# Mutating an antibody Fv against LRRC8C

The starting design is an antibody Fv whose heavy chain (HC) and light chain (LC) sit side by side on leucine-rich repeat-containing protein 8C (LRRC8C). All structures and binding outcomes here are computed predictions, and none has been measured experimentally.

Target sequence: MAFSHNKIEVLPSHLFLCNKIRYLDLSYNDIRFIPPEIGVLQSLQYFSITCNKVESLPDELYFCKKLKTLKIGKNSLSVLSPKIGNLLFLSYLDVKGNHFEILPPELGDCRALKRAGLVVEDALFETLPSDVREQMKAE

Starting design: VH: QVQLVQSGAEVKKPGSSVKVSCKASGYTLALTQNHWVRQAPGQGLEWIGYIFAALDKIEYNQKFKDKATITADESTNTAYMELSSLRSEDTAVYYCARLPYYADYWGQGTLVTVSS VL: DIQMTQSPSTLSASVGDRVTITCSASSSVYEVHWYQQKPGKAPKLLIYTTKRLQSGVPARFSGSGSGTEFTLTISSLQPDDFATYYCHQDNYLPYTFGQGTKVEVK

Backbone model:
Amino acid sequence: MAFSHNKIEVLPSHLFLCNKIRYLDLSYNDIRFIPPEIGVLQSLQYFSITCNKVESLPDELYFCKKLKTLKIGKNSLSVLSPKIGNLLFLSYLDVKGNHFEILPPELGDCRALKRAGLVVEDALFETLPSDVREQMKAE
Amino acid sequence: QVQLVQSGAEVKKPGSSVKVSCKASGYTLALTQNHWVRQAPGQGLEWIGYIFAALDKIEYNQKFKDKATITADESTNTAYMELSSLRSEDTAVYYCARLPYYADYWGQGTLVTVSS
Amino acid sequence: DIQMTQSPSTLSASVGDRVTITCSASSSVYEVHWYQQKPGKAPKLLIYTTKRLQSGVPARFSGSGSGTEFTLTISSLQPDDFATYYCHQDNYLPYTFGQGTKVEVK
């Protein structure tokens, strides 16, 4: 499902009745809030909210255990939840262009996530513990 | 538009049980986490647990695991919490809540009084 | 379990005062939320994600902190602000609240 480059401000709750959705692209909209109902999308593998106005993510996002790609770049996020470590299949993560001061060490629990799949400012990457950084660079 | 309405106050004897209801309107309760929080008289807030009914997921604070049983009925859009083997220290106001992401929603609270 | 310890437990203040409430976590958390509660009412969110004001909350409220130390500040206390305030963490199970800070009229 792709709704990119629209002026969407609010997601309709009935979208989440389609729980077989594997691909959801909401990039380049005016979204401020992702409904917590996102957590019922148990087949979700790709989620993008790139270039929106999101200030925080619901905890329910981290119930989407099949996520491989998460694009949250160019928003207004200041904290990334340590629950990101629950996404064991995550192999691509874009957090660039937000207001993060640190990244959670639990990114090290995302064993499929390597440095090439992590889109982040270099200075922010250096806030991770050295063992996590070395793990991500190993191949 | 989102509203959580709880069942009324209960007075119970030690050793009995009570089931508190929390009916949601304005959203589908099963599609999010529904939390339970208690507040003993003159005391602070304690998190009891949550249910995410669509995922068959229930989490309890270990302190309440043998005291509270959280369930939901999707057909009536209602969450329940049953307290068993009531003792005087279980006297509290019990809240259901959809906890914050960018907004919070709380029921009005249900006073459960346990006295002989 | 992460214990959240607020200071002070009770605070007497006058309208116009600057009020500061602290919340100490027993181990690091990434963010806290602040609630206001008046007698006989459910808690009401003031600040989420450490520093973001809930819609309709006056600008005199602010939040700050990181790691184990967090602060709620009321820059100029108003009559509506006499209440009990709770910090809350939902970063790690079990979720926990501070014991509360009662702000009462001097």
């Amino acid at each position: 499902m792709a709704f990119s480059h629209n002026k969407i401000e609010v997601l309709p709750s009935h979208l989440f009745l389609c729980n077989k959705i594997r691909y959801l692209d909401l990039s380049y909209n005016d979204i401020r809030f992702i409904p917590p109902e996102i957590g019922v999308l148990q087949s979700l593998q790709y989620f993008s909210i790139t270039c929106n106005k999101v200030e925080s993510l619901p905890d329910e996002l981290y119930f989407c255990k099949k996520l491989k790609t998460l694009k949250i770049g160019k928003n207004s996020l200041s904290v990334l939840s340590p629950k990101i470590g629950n996404l064991l299949f995550l192999s691509y993560l874009d957090v660039k262009g937000n207001h993060f001061e640190i990244l959670p060490p639990e990114l090290g629990d995302c064993r499929a996530l390597k440095r090439a799949g992590l889109v982040v400012e270099d200075a922010l990457f250096e806030t991770l513990p050295s063992d996590v950084r070395e793990q991500m660079k190993a191949e | 538009q989102v509203q959580l309405v709880q069942s009324g106050a209960e007075v119970k004897k030690p050793g009995s049980s009570v089931k508190v209801s929390c009916k949601a309107s304005g959203y589908t309760l099963a599609l999010t986490q529904n939390h339970w929080v208690r507040q003993a008289p003159g005391q602070g807030l304690e998190w009891i647990g949550y249910i995410f009914a669509a995922l068959d997921k229930i989490e309890y604070n270990q302190k309440f695991k043998d005291k509270a049983t959280i369930t939901a009925d999707e057909s009536t859009n209602t969450a329940y919490m049953e307290l068993s083997s009531l003792r005087s220290e279980d006297t509290a106001v019990y809240y259901c809540a959809r906890l914050p992401y960018y907004a919070d929603y709380w029921g009005q609270g249900t006073l459960v009084t346990v006295s002989s | 379990d992460i214990q959240m310890t607020q200071s002070p437990s009770t605070l007497s203040a006058s309208v116009g005062d600057r009020v500061t409430i602290t919340c100490s976590a027993s181990s690091s958390v990434y963010e806290v939320h602040w609630y206001q509660q008046k007698p006989g009412k459910a808690p009401k969110l003031l600040i989420y994600t450490t520093k973001r004001l809930q819609s309709g909350v006056p600008a005199r409220f602010s939040g700050s902190g990181s790691g184990t130390e967090f602060t709620l500040t009321i820059s100029s206390l108003q009559p509506d602000d006499f209440a009990t305030y709770y910090c809350h963490q939902d970063n790690y199970l079990p979720y926990t609240f501070g014991q509360g800070t009662k702000v009462e009229v001097k």

Residues marked HC or LC belong to the antibody, and all others to the target. Numbering runs sequentially along each chain, without an antibody numbering scheme.

HC CDR-H1 and CDR-H2 lie against the helical turns carrying target Glu37, Val40, Glu60 and Phe63, while CDR-H3 reaches the loops around Phe33 and Ser56. The LC covers the neighbouring surface, including Glu55, Pro82, Lys83 and Glu106.

## Step 1: HC Gln33Ala and HC Tyr102Pro

HC Gln33, in CDR-H1, packs against target Glu60, and HC Tyr102, in CDR-H3, against Phe33. With both replaced, predicted affinity falls sharply. The variant has no reliable pose, so its contacts cannot be read. Both side chains shrink and proline restricts the backbone, but neither mutation can be singled out.

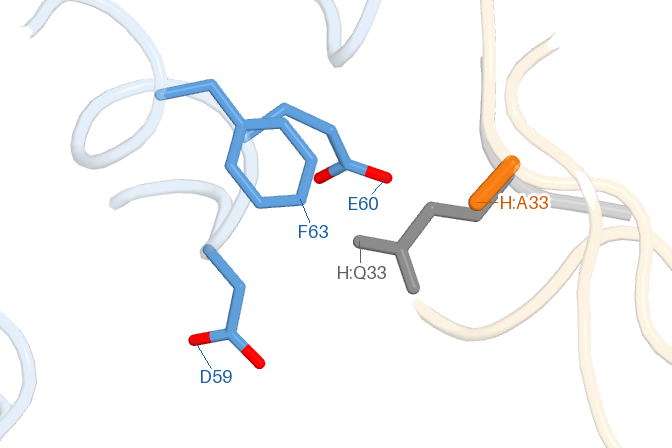
HC Gln33Ala near target Asp59, Glu60 and Phe63, with the old side chain gray, the new one orange and target residues blue. Only one of the repeated predictions is pictured each time, with dashes for its possible hydrogen bonds; only those that persist from model to model count as bonds in the text.

## Step 2: HC Thr32Ser and HC Leu55Phe

HC Thr32 touches target Pro36 and Glu37, while HC Leu55, in CDR-H2, rests on Gln42 and Phe63. This pair is predicted to bind much worse, and its placement is uncertain. Losing the threonine methyl could loosen packing, or the new ring could crowd Phe63.

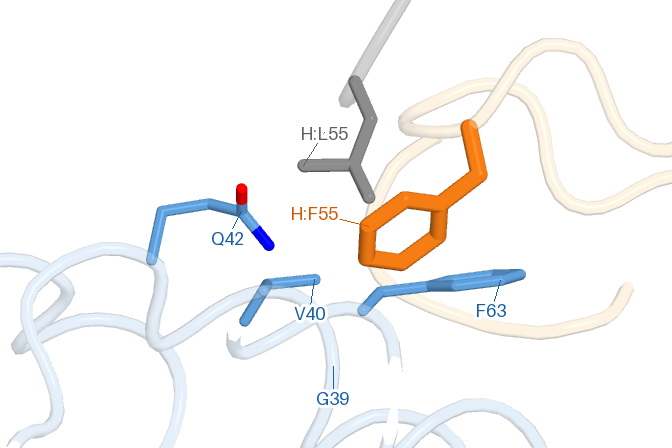
HC Leu55Phe beside target Gly39, Val40, Gln42 and Phe63.

## Step 3: LC Asp90Ser

LC Asp90, in CDR-L3, hydrogen-bonds through its backbone to target Lys83, and its negative charge lies close to that of Asp59. Serine is expected to hurt badly, leaving no dependable pose. The contacts do not explain this, since removing a repulsion would normally help. The aspartate may support the loop's shape.

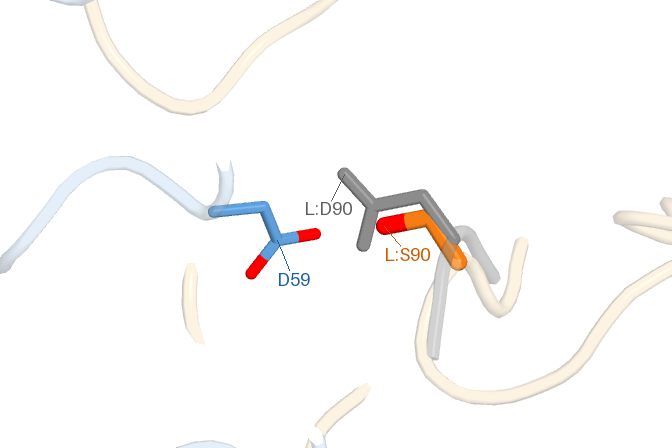
LC Asp90Ser next to target Asp59.

## Step 4: HC Arg98Asn and HC Tyr102Lys

In CDR-H3, HC Arg98 forms a salt bridge with target Glu37, and HC Tyr102 lies against Phe33. Predicted affinity falls steeply, and the antibody cannot be placed with confidence. Asparagine cannot form the salt bridge, and lysine puts a charge where a ring was. Either could be responsible.

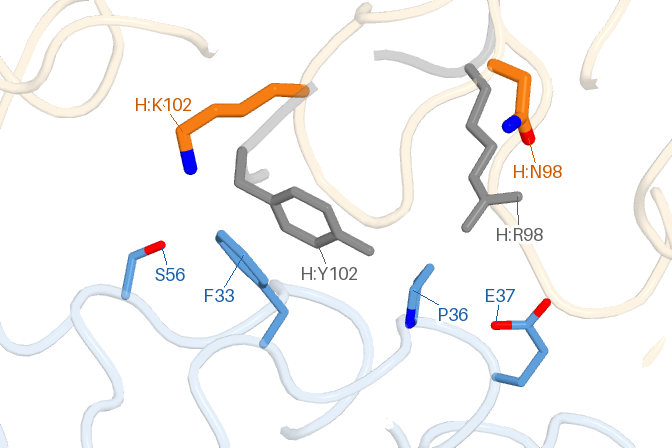
HC Arg98Asn and HC Tyr102Lys, overlaid on the earlier design's pose, with target Phe33, Pro36, Glu37 and Ser56.

## Step 5: HC Tyr101Asp and LC Tyr48Trp

HC Tyr101 spreads across target Phe33, Ile34, Ser56, Leu57 and Pro58, hydrogen-bonding to the backbones of Ile34 and Ser56. LC Tyr48, in the framework, only grazes Phe33, Glu55 and Ser56. The variant is predicted to bind far worse and lacks a trustworthy pose. Aspartate may be costly to bury on an already acidic face, or tryptophan may be too bulky.

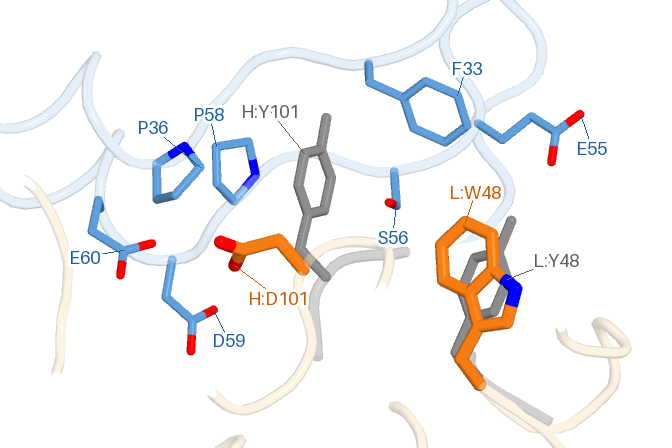
HC Tyr101Asp and LC Tyr48Trp with target residues including Phe33, Glu55, Ser56 and Pro58.

## Step 6: HC Gln33Leu

This time HC Gln33, which packs on target Glu60, changes alone. Leucine is expected to hurt greatly, and no convincing pose emerges. Its branched end may fit poorly here. The starting design remains the best design so far.

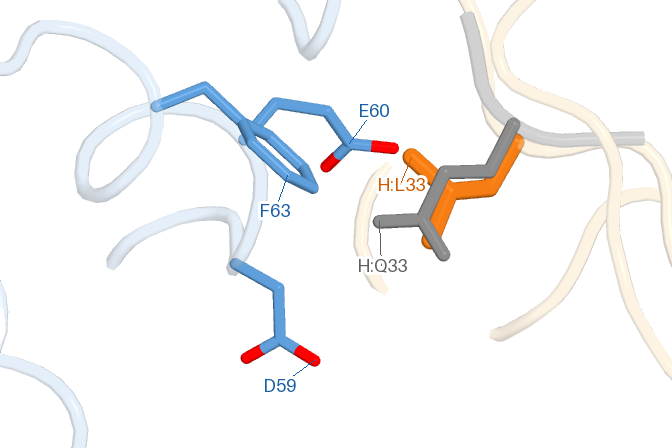
HC Gln33Leu, overlaid on the earlier design's pose, near target Asp59, Glu60 and Phe63.

## Step 7: LC Glu31Ser

LC Glu31, in CDR-L1, makes only glancing contact with target Val79. Predicted affinity rises sharply with serine, which packs against that valine. A small neutral residue probably approaches the nonpolar side chain more easily than a carboxylate that needs to stay hydrated. This variant becomes the best design so far.

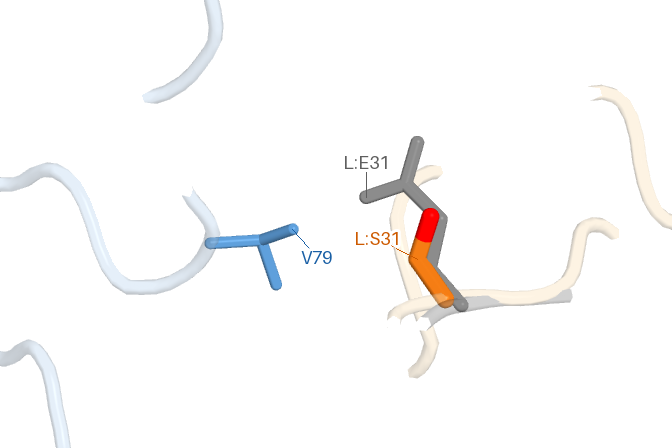
LC Glu31Ser beside target Val79.

## Step 8: HC Gln33Ile

In the best design so far, HC Gln33 hydrogen-bonds to target Asp59 and packs on Glu60 and Phe63. The isoleucine variant is predicted to bind better and is carried forward. It keeps both packing contacts and exchanges the Asp59 bond for one from its own backbone to Glu60. The gain comes even though LC Asp90 again lies near the like charge of Asp59.

Isoleucine branches closer to the backbone than leucine, which may let it fit against Phe63 while steadying the loop. The comparison is imperfect, because leucine was tried without LC Ser31.

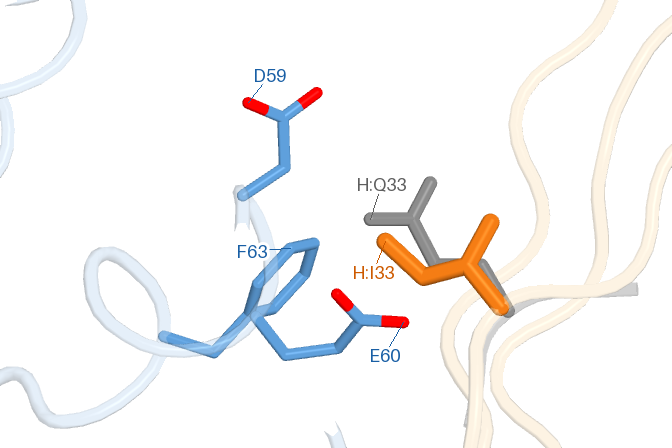
HC Gln33Ile with target Asp59, Glu60 and Phe63.

## Step 9: HC Leu55Ile and LC Asp90Gln

HC Leu55 contacts target Gln42 and Phe63, while LC Asp90 sits near Asp59 with its backbone bonded to Lys83. Together the mutations are expected to hurt severely, and the pose becomes unreliable. Losing the aspartate again is a plausible cause, given step 3, but the altered branching at HC 55 may contribute.

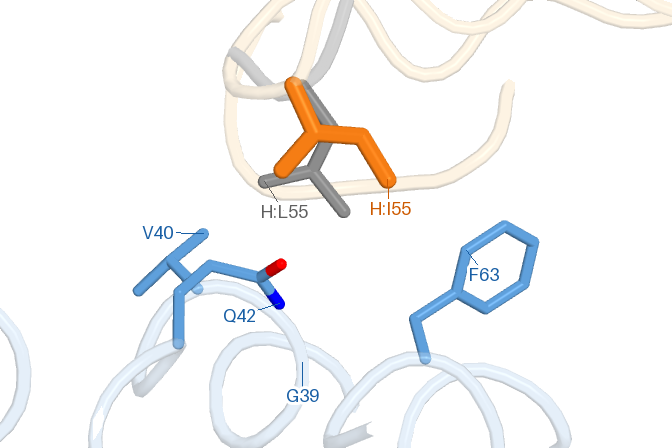
HC Leu55Ile, overlaid on the earlier design's pose, beside target Gly39, Val40, Gln42 and Phe63.

## Step 10: HC Ile33Val and HC Tyr102Leu

HC Ile33 packs on target Glu60 and Phe63, with a backbone bond to the former, and HC Tyr102 touches Phe33. Predicted affinity falls a long way, with no well-defined pose. Valine may be too short, or leucine may suit CDR-H3 poorly. The pair cannot separate these possibilities.

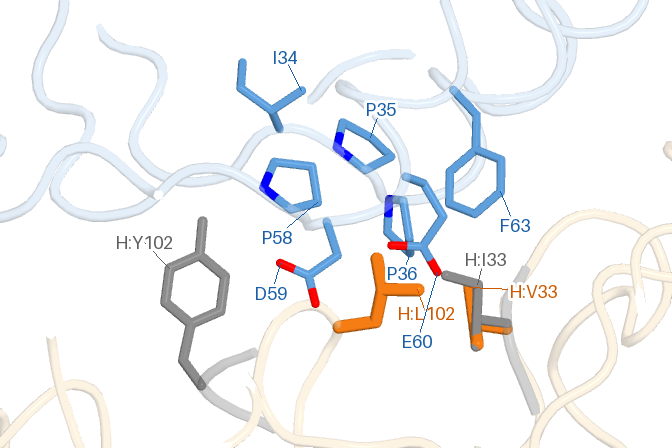
HC Ile33Val and HC Tyr102Leu, overlaid on the earlier design's pose, with target residues including Ile34, Pro36, Glu60 and Phe63.

## Step 11: HC Phe52Leu

The ring of HC Phe52, in CDR-H2, covers target Gly39, Val40, Glu60 and Phe63. With leucine, the antibody is predicted to bind much worse. Only the Phe63 contact survives at this position, and HC Ile33 loses its own packing on Phe63. The broad, flat ring probably fills the space over Gly39, which has no side chain, and supports the surrounding cluster.

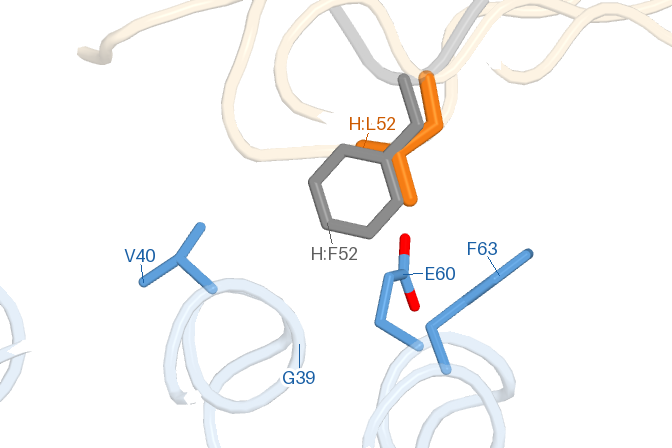
HC Phe52Leu among target Gly39, Val40, Glu60 and Phe63.

## Step 12: HC Lys57Val and HC Tyr102Pro

HC Lys57, in CDR-H2, leans on target Phe63, and HC Tyr102 on Phe33. Predicted affinity rises, making this the best design so far. Both new residues keep the same partners. Valine may offer Phe63 a compact, uncharged surface, and proline may stiffen CDR-H3, but the credit cannot be divided. Proline is evidently tolerated here, which points suspicion for step 1 toward HC Gln33Ala, although the background differs.

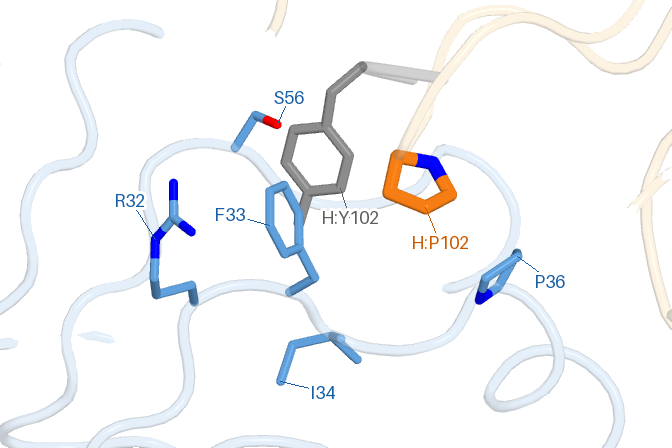
HC Tyr102Pro near target Arg32, Phe33, Ile34, Pro36 and Ser56.

## Step 13: HC Ile33Ala and HC Phe52Leu

HC Ile33 and HC Phe52 both pack on target Glu60 and Phe63, with the ring also covering Gly39 and Val40. Shrinking both is expected to hurt greatly. Alanine just brushes Glu60, and leucine retains only Phe63. Further off, LC Asn91 loses its packing on Pro82 and LC Tyr92 on Glu106, suggesting that the whole Fv shifts. HC Phe52Leu was already damaging alone, so alanine's share is unknown.

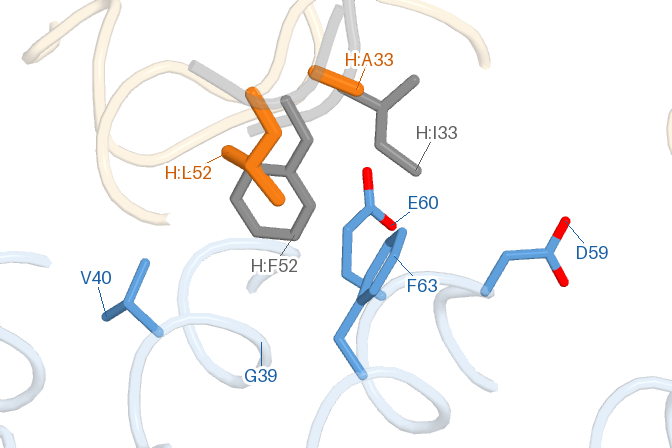
HC Ile33Ala and HC Phe52Leu with target Gly39, Val40, Asp59, Glu60 and Phe63.

## Step 14: LC Arg52Lys

LC Arg52, in CDR-L2, packs on target Glu55 and hydrogen-bonds to Ser78 and the Ser76 backbone. Predicted affinity is essentially unchanged, so arginine stays. Lysine keeps the packing and the Ser76 bond, and swaps the Ser78 bond for one to the Glu55 backbone. Either long, positive donor seems to serve.

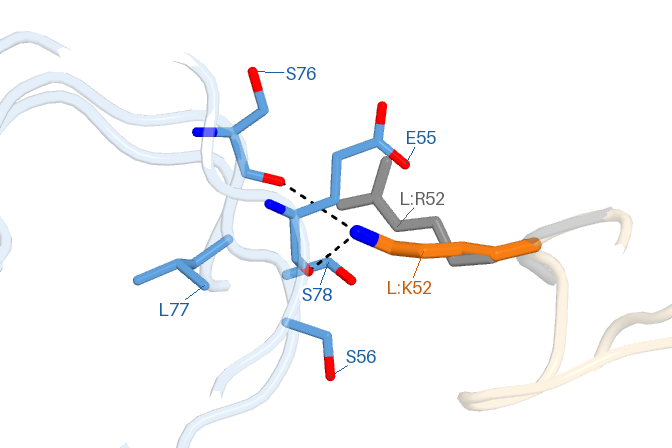
LC Arg52Lys near target Glu55, Ser76 and Ser78.

## Step 15: HC Ile33Asn

HC Ile33 lies against target Glu60 and Phe63, with its backbone bonded to Glu60. Asparagine makes predicted affinity fall sharply. It keeps both Glu60 interactions but loses Phe63. HC Thr32 also stops packing on Glu37, while LC Asn91 gains a backbone bond to Lys83. The hydrogen bonds apparently cannot make up for the lost packing.

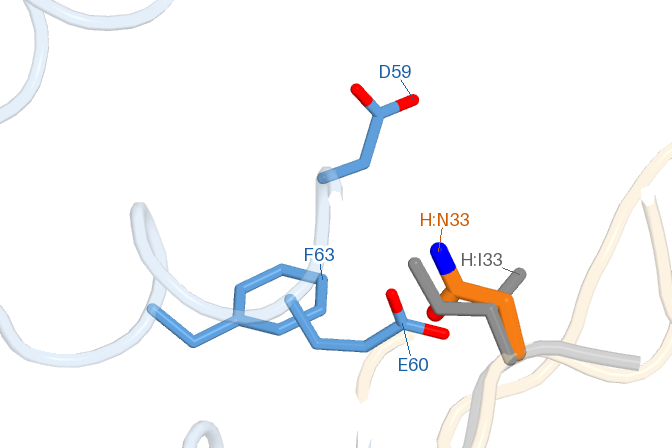
HC Ile33Asn beside target Asp59, Glu60 and Phe63.

## Step 16: LC Asn91Asp

LC Asn91, in CDR-L3, rests on target Pro82. The aspartate variant is predicted to bind about as well and is not adopted. It still touches Pro82, though LC Tyr92 loses its packing on Glu106. The two side chains are similarly shaped, which may matter more here than charge.

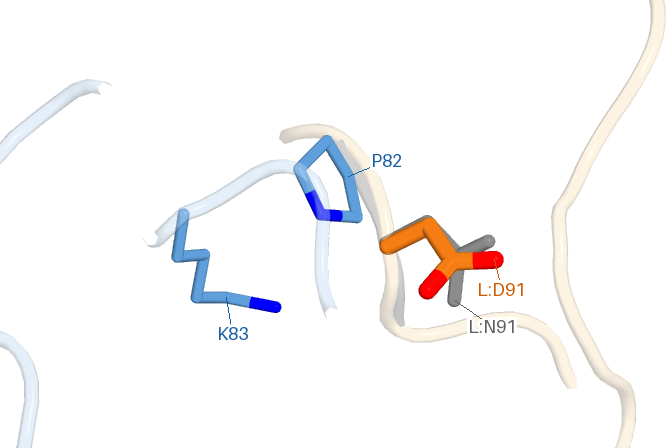
LC Asn91Asp next to target Pro82 and Lys83.

## Step 17: HC Tyr101Thr

HC Tyr101 still spans target Phe33, Ile34 and Ser56 to Pro58, hydrogen-bonding to the backbones of Ile34 and Ser56. Predicted affinity holds roughly steady with threonine, and tyrosine is retained. Threonine touches only Ser56, so the contacts do not explain the result. An extensively contacting residue is not necessarily indispensable, and the fall in step 5 need not have come from losing this ring.

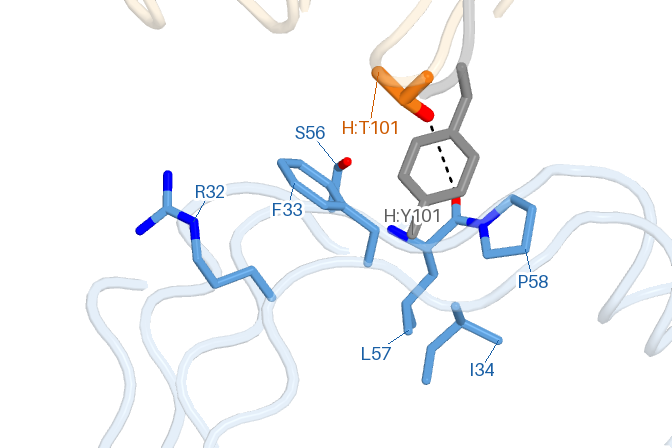
HC Tyr101Thr with target Phe33, Ile34, Ser56, Leu57 and Pro58.

## The final design

The best design overall comes from step 12 and carries LC Glu31Ser, HC Gln33Ile, HC Lys57Val and HC Tyr102Pro. It is predicted to bind far better than the start, with a confidently modelled interface.

Final design: VH: QVQLVQSGAEVKKPGSSVKVSCKASGYTLALTINHWVRQAPGQGLEWIGYIFAALDVIEYNQKFKDKATITADESTNTAYMELSSLRSEDTAVYYCARLPYPADYWGQGTLVTVSS VL: DIQMTQSPSTLSASVGDRVTITCSASSSVYSVHWYQQKPGKAPKLLIYTTKRLQSGVPARFSGSGSGTEFTLTISSLQPDDFATYYCHQDNYLPYTFGQGTKVEVK

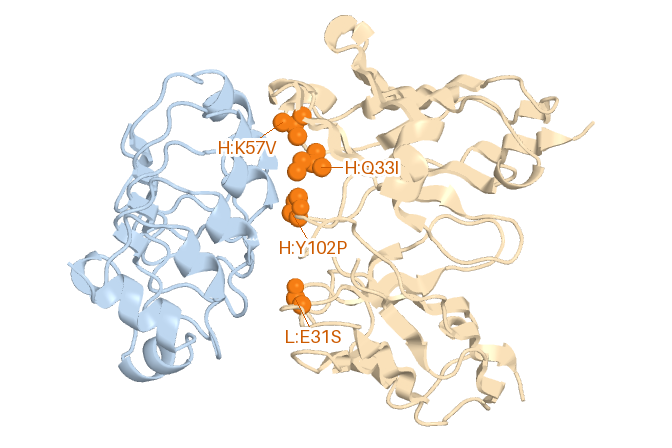
The whole final complex, with the target pale blue, the antibody pale orange and the side chains that differ from the start as orange spheres.

## What this target wants from a binder

The predictions favor a close-fitting nonpolar cluster around target Phe63, built from HC Ile33, Tyr50, Phe52, Leu55 and Val57. The clearest preferences are an aromatic ring at HC 52, reaching Gly39 and Val40, and isoleucine at HC 33. Leucine at either position and asparagine at HC 33 are best avoided. HC Val57 and HC Pro102, the latter against target Phe33, are supported only as a pair.

On the LC, the predictions favor a small neutral serine over glutamate at position 31, facing target Val79. They also favor keeping LC Asp90, despite the nearby target Asp59. LC Tyr30, Tyr92 and Tyr95 contact the region around Pro82, Lys83 and Glu106, but their importance is untested.

There is more latitude at LC 52 (arginine or lysine), LC 91 (asparagine or aspartate) and HC 101 (tyrosine or threonine). HC Thr32, HC Leu55, HC Arg98 and LC Tyr48 changed only within pairs predicted to bind much worse, so keeping them is prudent, though their individual roles remain unresolved.